The chemical problem at this site is to cover exposed aromatic and aliphatic side chains while accommodating the acids, bases and open backbone groups that lie among them. The target is the nitroimidazole reductase NimA, of the pyridoxamine 5'-phosphate oxidase superfamily, and the binder is an 81-residue miniprotein. All structures here are modelled, and every effect on binding is a prediction drawn from them.

Target sequence: MKTKPSAAVERLAPEECWDLLAQTNVGRLAVLVDGHPDIFPVNYVLDGESIVFRTGAGTKFWSTLTTPCALESDGYRTFSGKAWSVVVRGQTHLILDRQERSDVDALGLDPWQPGTKDCYLRLTPNAVTGRRFKTKRPDLWGTPLERRPTGRLPLAPTPGVSAKHIKDGTTL

Starting binder: SERVRRAVEKVLAVSEGFRYNSVFISGRYPGLVQIYFFFRDSPVVVNRRERDGRVTVSVYTFEMPEAEGERLRRRILEALR

Computed backbone of the complex, before any changes:
Amino acid sequence: MKTKPSAAVERLAPEECWDLLAQTNVGRLAVLVDGHPDIFPVNYVLDGESIVFRTGAGTKFWSTLTTPCALESDGYRTFSGKAWSVVVRGQTHLILDRQERSDVDALGLDPWQPGTKDCYLRLTPNAVTGRRFKTKRPDLWGTPLERRPTGRLPLAPTPGVSAKHIKDGTTL
Amino acid sequence: SERVRRAVEKVLAVSEGFRYNSVFISGRYPGLVQIYFFFRDSPVVVNRRERDGRVTVSVYTFEMPEAEGERLRRRILEALR
Repeated sequence: MKTKPSAAVERLAPEECWDLLAQTNVGRLAVLVDGHPDIFPVNYVLDGESIVFRTGAGTKFWSTLTTPCALESDGYRTFSGKAWSVVVRGQTHLILDRQERSDVDALGLDPWQPGTKDCYLRLTPNAVTGRRFKTKRPDLWGTPLERRPTGRLPLAPTPGVSAKHIKDGTTL
Repeated sequence: SERVRRAVEKVLAVSEGFRYNSVFISGRYPGLVQIYFFFRDSPVVVNRRERDGRVTVSVYTFEMPEAEGERLRRRILEALR
């Protein structure tokens, strides 16, 4: 008699992927920096089916904006002995609009250091995938991914801005 | 899109120091377009937002002295009229 393998992998529906992402606020953002993959930890909040986070990556993130990227988050449920991992693929862009920044702040995207200036980024997804599986080593998934002072990216300065209302939008 | 292409051409014409980087068109905020440039090595973003029938064009400059940034932003806004 053959039982199911202990490492059977369950593919998650997109809705459950978003539910799992909402249960944590730490992820790993994968981007291309000068043609090379790089990975940055981010503290994020969800805004519907999008991911918002702040970074001090400054100038080195500029060349990665609008290029393909991915965010991974994972966790472990001690009671069930199951681990999960979700990857959201998409593109990031700057949140520059004052009202949009206010809306995302209301979602709990707090400044980590008052008076410090940084970039607000939104990852707009084009794919989400997730897996859940029973693990033989549940203690390996118990390491917290809480706030940590080390590994934070440098903060970017606040931009200068000028705006003009354009009647009817005929030129742009 | 044609509107974006024309805006890029207008900004590039302001100075030889500009280069185009990329564009983002929001599906979440209809009417939001962001065009990303560098002026020399300093980032510049042209942001167009349509809300309630009104279009606002904003120019953001990063990593440059404020007086220089203000002059550059004004030139861009004039070019986009």

The starting design lays a four-stranded sheet against target Trp62, Leu65, Thr66 and the stretch from His93 to Leu96, and its fourth strand pairs with the backbone of the target's C-terminal tail. Mutations are always in the binder. Each mutant is built on, and compared with, the best design so far, called the incumbent.

## Mutant 1: K10Y, P43D, R54Y

With K10Y, P43D and R54Y, the predicted loss is large. The model can no longer place the binder reliably, so there are no new contacts to read. In the incumbent, Pro43 rests on target Trp62, Arg54 lies against target His165, and Lys10 has no lasting partner. Putting a carboxylate against the indole is a plausible culprit, but the mutations are not tested separately.

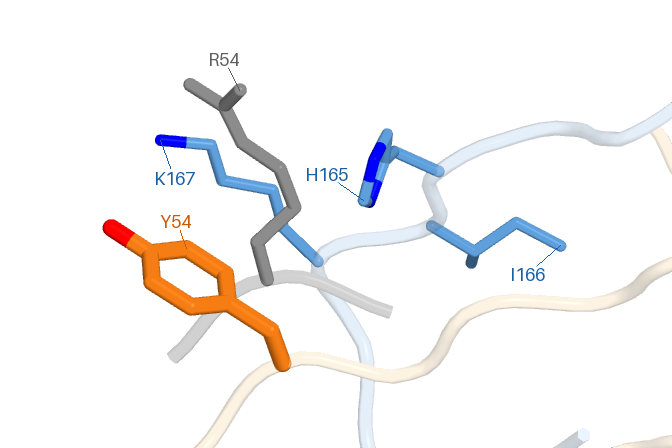
R54Y near target His165, Ile166 and Lys167, with the old side chain gray, the new one orange and target residues blue. The close-ups each come from a single predicted structure, whose polar contacts are dashed; a bond that most other predictions lack is treated as absent in the text.

## Mutant 2: E63K, R73H

The E63K, R73H mutant is predicted to bind more weakly. Arg73, in the second helix, lies along target Gly160, Val161 and Ser162 and hydrogen-bonds to the serine. The shorter histidine keeps none of this, and the binder shifts. Loop position 63 only grazes the target as either glutamate or lysine, so the lost hold on the tail seems the likelier cause.

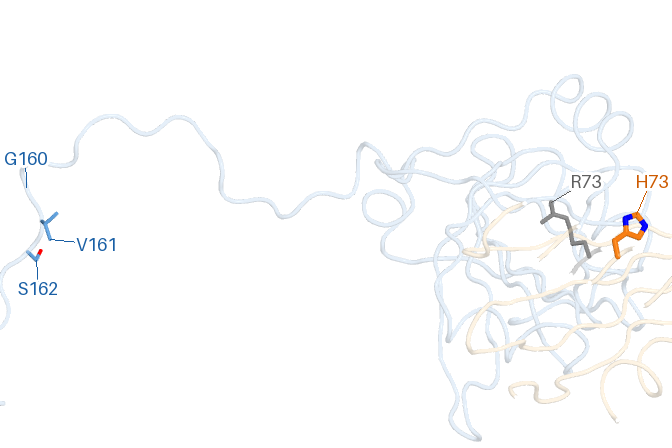
R73H beside target Gly160, Val161 and Ser162.

## Mutant 3: Y29R, Y36V, V59I

Combining Y29R, Y36V and V59I gives a predicted loss. Tyr36, on the second strand, covers target Trp62, Leu65, Thr66 and Leu94 and hydrogen-bonds to the Leu94 backbone; valine hardly reaches this patch. The binder moves, and Ile59 lacks the backbone pairing of Val59 with target Ser162. Arg29 turns the tyrosine's packing on target Glu100 into a salt bridge, but also brings positive charge close to target Arg122.

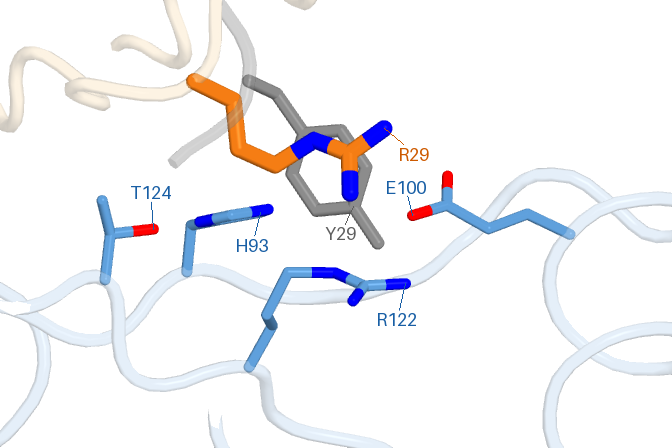
Y29R with target His93, Glu100, Arg122 and Thr124, the old binder overlaid on the new pose.

## Mutant 4: V8I

V8I is predicted to bind more tightly and becomes the incumbent. Neither residue at this first-helix position makes lasting contact with the target. Elsewhere, Tyr29 gains a hydrogen bond to target Asp103, and Arg49 settles against target Asp97. The extra methylene may adjust the binder's internal packing, though the contacts cannot establish that.

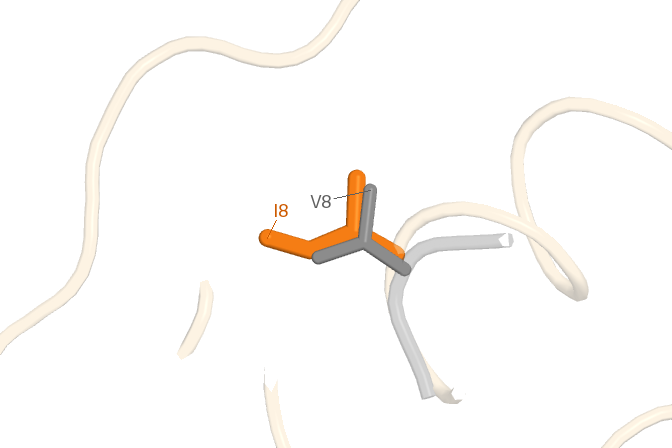
V8I, with no target residue close enough to be drawn.

## Mutant 5: V14I, S15D, G27P

V14I, S15D and G27P together bring a predicted gain, and all three are carried forward. Positions 14 and 15 stay off the interface. Pro27 packs on target Thr124, where glycine had no steady contact, and its ring may also stiffen the loop leading into Arg28 and Tyr29. That is an appealing explanation, but the credit belongs to the set.

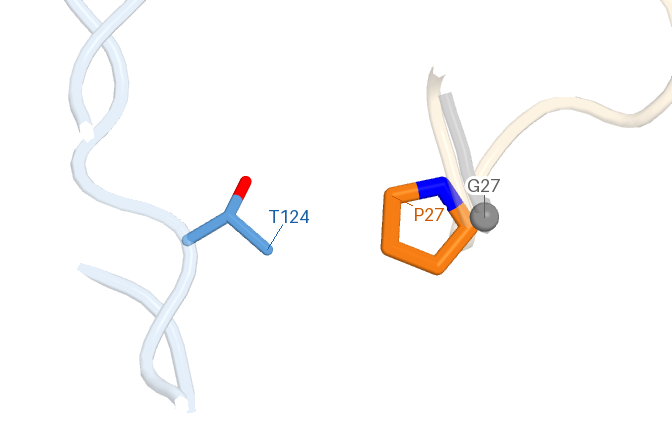
G27P next to target Thr124.

## Mutant 6: R28K, L32A, L77M

The mutant carrying R28K, L32A and L77M is expected to be a weaker binder. Arg28 forms a salt bridge with target Asp47 and hydrogen-bonds to its backbone and to target Ser50. Lysine keeps the charge but none of these contacts, suggesting that the branched guanidinium group matters. Ala32 gives up the leucine's packing on target Asp97, and Tyr29 loses target Glu100 and Asp103. On the second helix, Met77 trades target Ser162 for Lys164 while staying on Ala163.

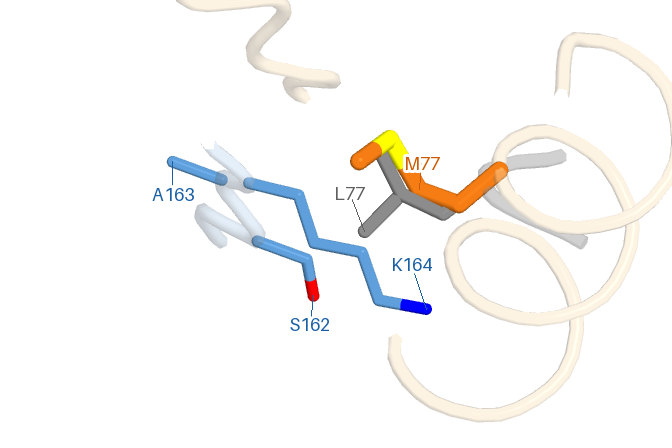
L77M alongside target Ser162, Ala163 and Lys164.

## Mutant 7: F24V, S58K, L80Q

Predicted binding weakens with F24V, S58K and L80Q. On the first strand, Val24 still meets target His93, though with less surface to offer than phenylalanine. Lys58 leaves the serine's contact with target Ala163 and only brushes target Arg98, while Gln80 loses a marginal contact with the end of the tail. Arg51 also drops a hydrogen bond to target Gln99. No single change stands out as the cause.

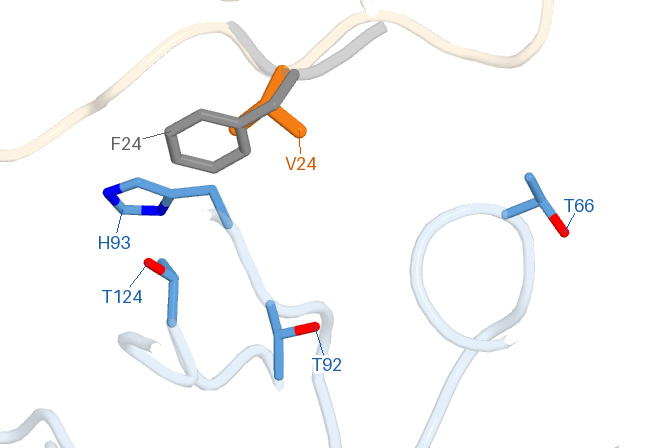
F24V among target Thr66, Thr92, His93 and Thr124.

## Mutant 8: Q34E, V57I, V59K

Q34E, V57I and V59K produce a mutant predicted to bind far more weakly. Gln34 hydrogen-bonds to the backbone of target Leu94; glutamate, which has no side-chain donor, loses that bond and ends up near the like charge of target Glu100. The binder shifts, and positions 57 and 59 no longer pair with the backbone of target Lys164 and Ser162. Disturbing two regions at once may explain the size of the loss.

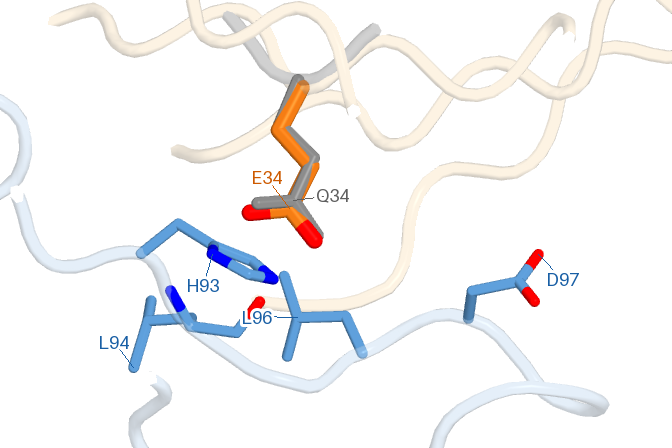
Q34E near target His93, Leu94, Leu96 and Asp97.

## Mutant 9: R81E

R81E leaves predicted binding essentially unchanged, and the incumbent stays. The binder's terminal arginine sits near target Lys164, and glutamate converts that repulsion into a salt bridge. An ion pair between a chain end and a probably flexible tail may be too exposed to contribute much.

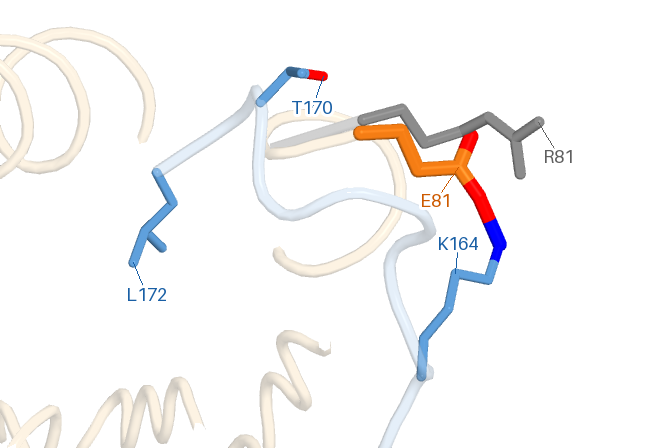
R81E with target Lys164, Thr170 and Leu172.

## Mutant 10: N47E, A67E

With N47E and A67E, the design is expected to be a stronger binder, and both mutations are kept. The direct contacts do not explain this: position 67 stays clear of the target, and Glu47 puts a like charge near target Asp97, which asparagine only grazed. Farther along the third strand, however, Arg49 gains a salt bridge with target Glu100 and Arg51 one with Asp97, although Tyr29 lets go of target Asp103. Glu47 may help orient these arginines.

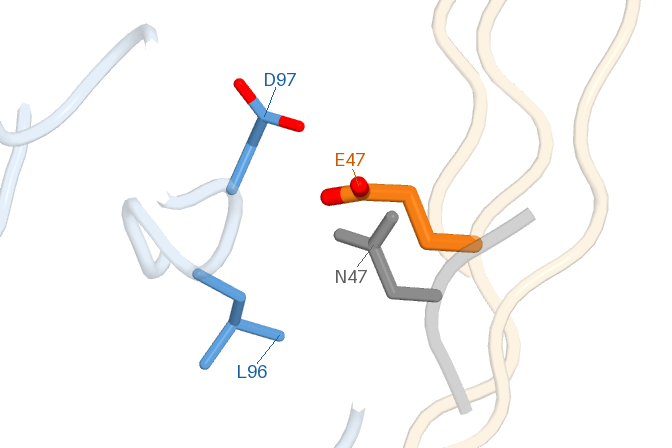
N47E beside target Leu96 and Asp97.

## Mutant 11: R48F

R48F is predicted to bind about as well as the incumbent and is not adopted. Arginine and phenylalanine both pack on target Leu172. The arginine's aliphatic stem apparently supplies as much useful nonpolar contact as a ring does here.

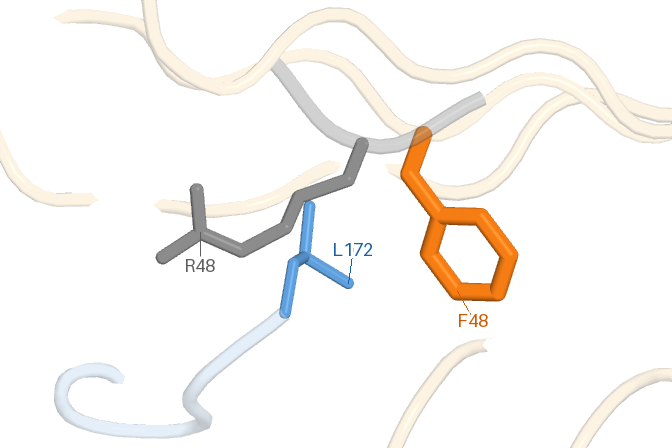
R48F against target Leu172.

## Mutant 12: Y60I

Y60I alone causes a large predicted loss. On the fourth strand, Tyr60 spans target Leu96 and Val161, linking the body of the target to its tail. Isoleucine reaches only Leu96. The binder shifts, with Tyr36 losing its packing on target Leu94 and Ser22 on target Thr66. Hydrophobicity is evidently not enough, and the ring's reach probably helps seat the whole sheet.

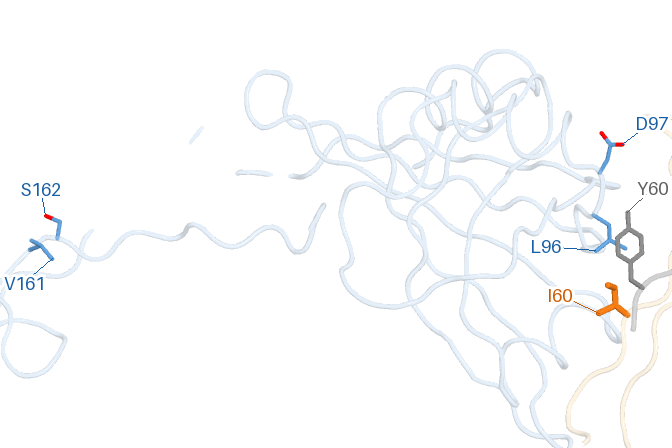
Y60I among target Leu96, Asp97, Val161 and Ser162.

## Mutant 13: L80Y

L80Y makes no appreciable difference to predicted binding, so leucine is retained. Leu80, at the end of the second helix, only skims target Thr171 and Leu172, and tyrosine finds no lasting partner. There seems to be little here for a larger side chain to bury.

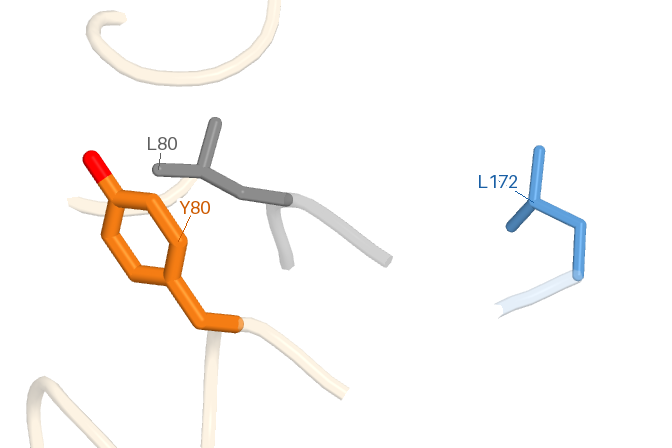
L80Y near target Leu172.

## Mutant 14: R48K, R54Q

The R48K, R54Q mutant is expected to match the incumbent, which stays in place. Lys48 loses the packing on target Leu172, suggesting that this contact is dispensable. Arg54 has already left the target in the incumbent, and glutamine does not return to it. The binder shifts and Tyr60 comes off target Val161 without an evident penalty, so that one contact may not fully explain the tyrosine's value.

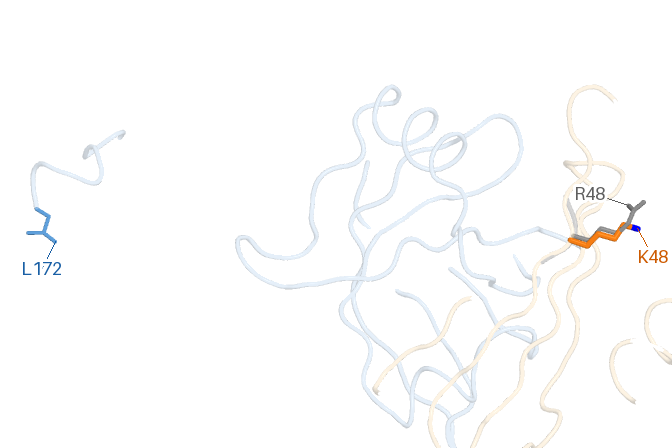
R48K near target Leu172.

## Mutant 15: P43L, E63Q

P43L with E63Q is predicted to bind more weakly. Both positions face target Trp62. Leu43 still packs on it, but the hydrogen bond that Glu63 makes to it in the incumbent fades to a glancing contact with glutamine. The binder moves, separating Arg48 from target Leu172 and Tyr60 from target Val161. Either the proline's compact rigidity or the stronger carboxylate acceptor could be what is missing.

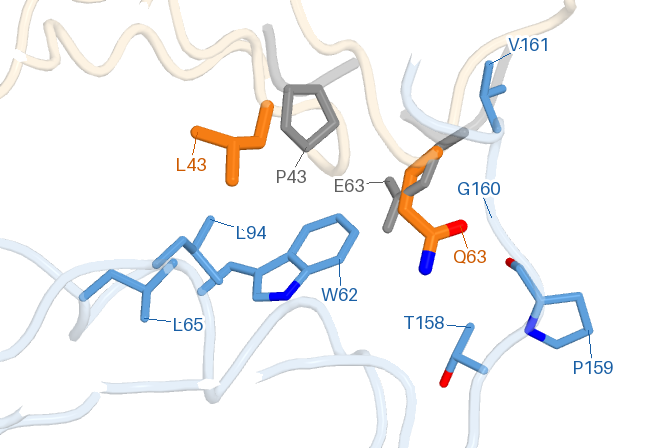
P43L and E63Q with target Trp62, Leu65, Leu94 and Thr158 through Val161.

## Mutant 16: P27D, E47Y

For P27D and E47Y, the prediction is neither gain nor loss, and neither is kept. Asp27 abandons the proline's contact with target Thr124. Tyr47 replaces the repulsion at target Asp97 with packing and a hydrogen bond, and Tyr29 regains target Asp103. Meanwhile Arg28 loosens its hold on target Asp47, and Arg49 loses its salt bridge to target Glu100. These changes may simply cancel.

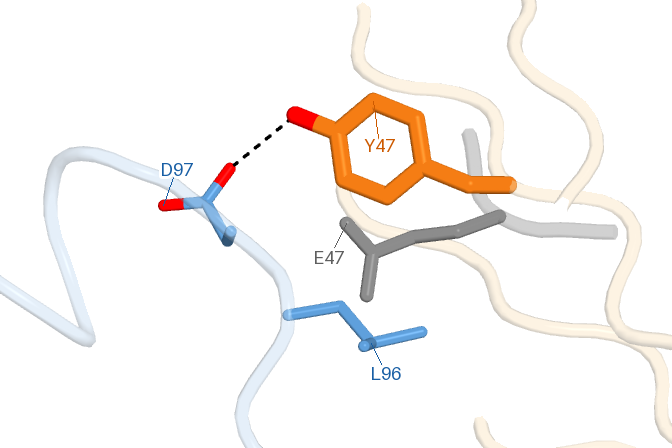
E47Y beside target Leu96 and Asp97.

## Mutant 17: F24N, R74M, L80M

F24N, R74M and L80M yield what is expected to be a much weaker binder. In the incumbent, Phe24 lies across target Gln91, His93 and Thr124. Asparagine exchanges that broad contact for a hydrogen bond to the backbone of target Thr92, and the loop carrying Arg28 and Tyr29 rearranges its contacts. Met74 grazes target Ser162, and Met80 packs on target Leu172. Losing the ring is the likeliest cause, though it is not isolated.

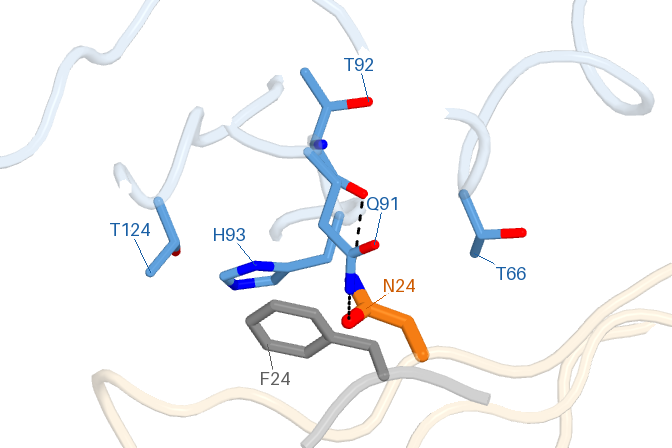
F24N among target Thr66, Gln91, Thr92, His93 and Thr124.

## The resulting design

The best design overall is mutant 10, carrying V8I, V14I, S15D, G27P, N47E and A67E. Its interface is modelled with confidence, and it is predicted to bind far more tightly than the starting design.

Final binder: SERVRRAIEKVLAIDEGFRYNSVFISPRYPGLVQIYFFFRDSPVVVERRERDGRVTVSVYTFEMPEEEGERLRRRILEALR

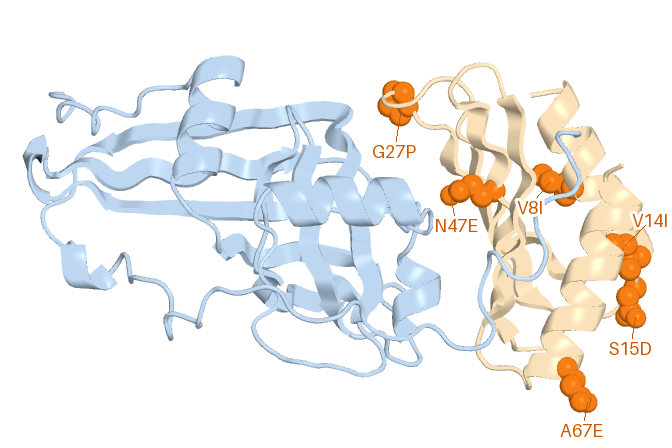
The whole final complex, with the target pale blue, the binder pale orange and side chains that differ from the start shown as orange spheres.

The predictions favor broad aromatic side chains on the binder's sheet. The clearest case is Tyr60, over target Leu96 and Val161. Evidence from combined mutations also supports Tyr36 on target Leu65, Thr66 and Leu94, and Phe24 on target Gln91, His93 and Thr124. Target Trp62 is best left with compact Pro43 and the acceptor Glu63, alongside the untested Phe38 and Phe62.

Around this core, the models favor Arg28 at target Asp47 and Ser50, neutral Gln34 at the target Leu94 backbone, and Arg49 and Arg51 facing the target's acidic Asp97 and Glu100. Changes to binder helix residues that never touch the target can also improve predicted binding, whereas extra bulk or a salt bridge near the tip of the target's tail offers no predicted gain. The changes to avoid are shrinking the sheet's aromatics, shortening Arg28 or Arg73, and probably adding charge at binder positions 34, 43 or 59.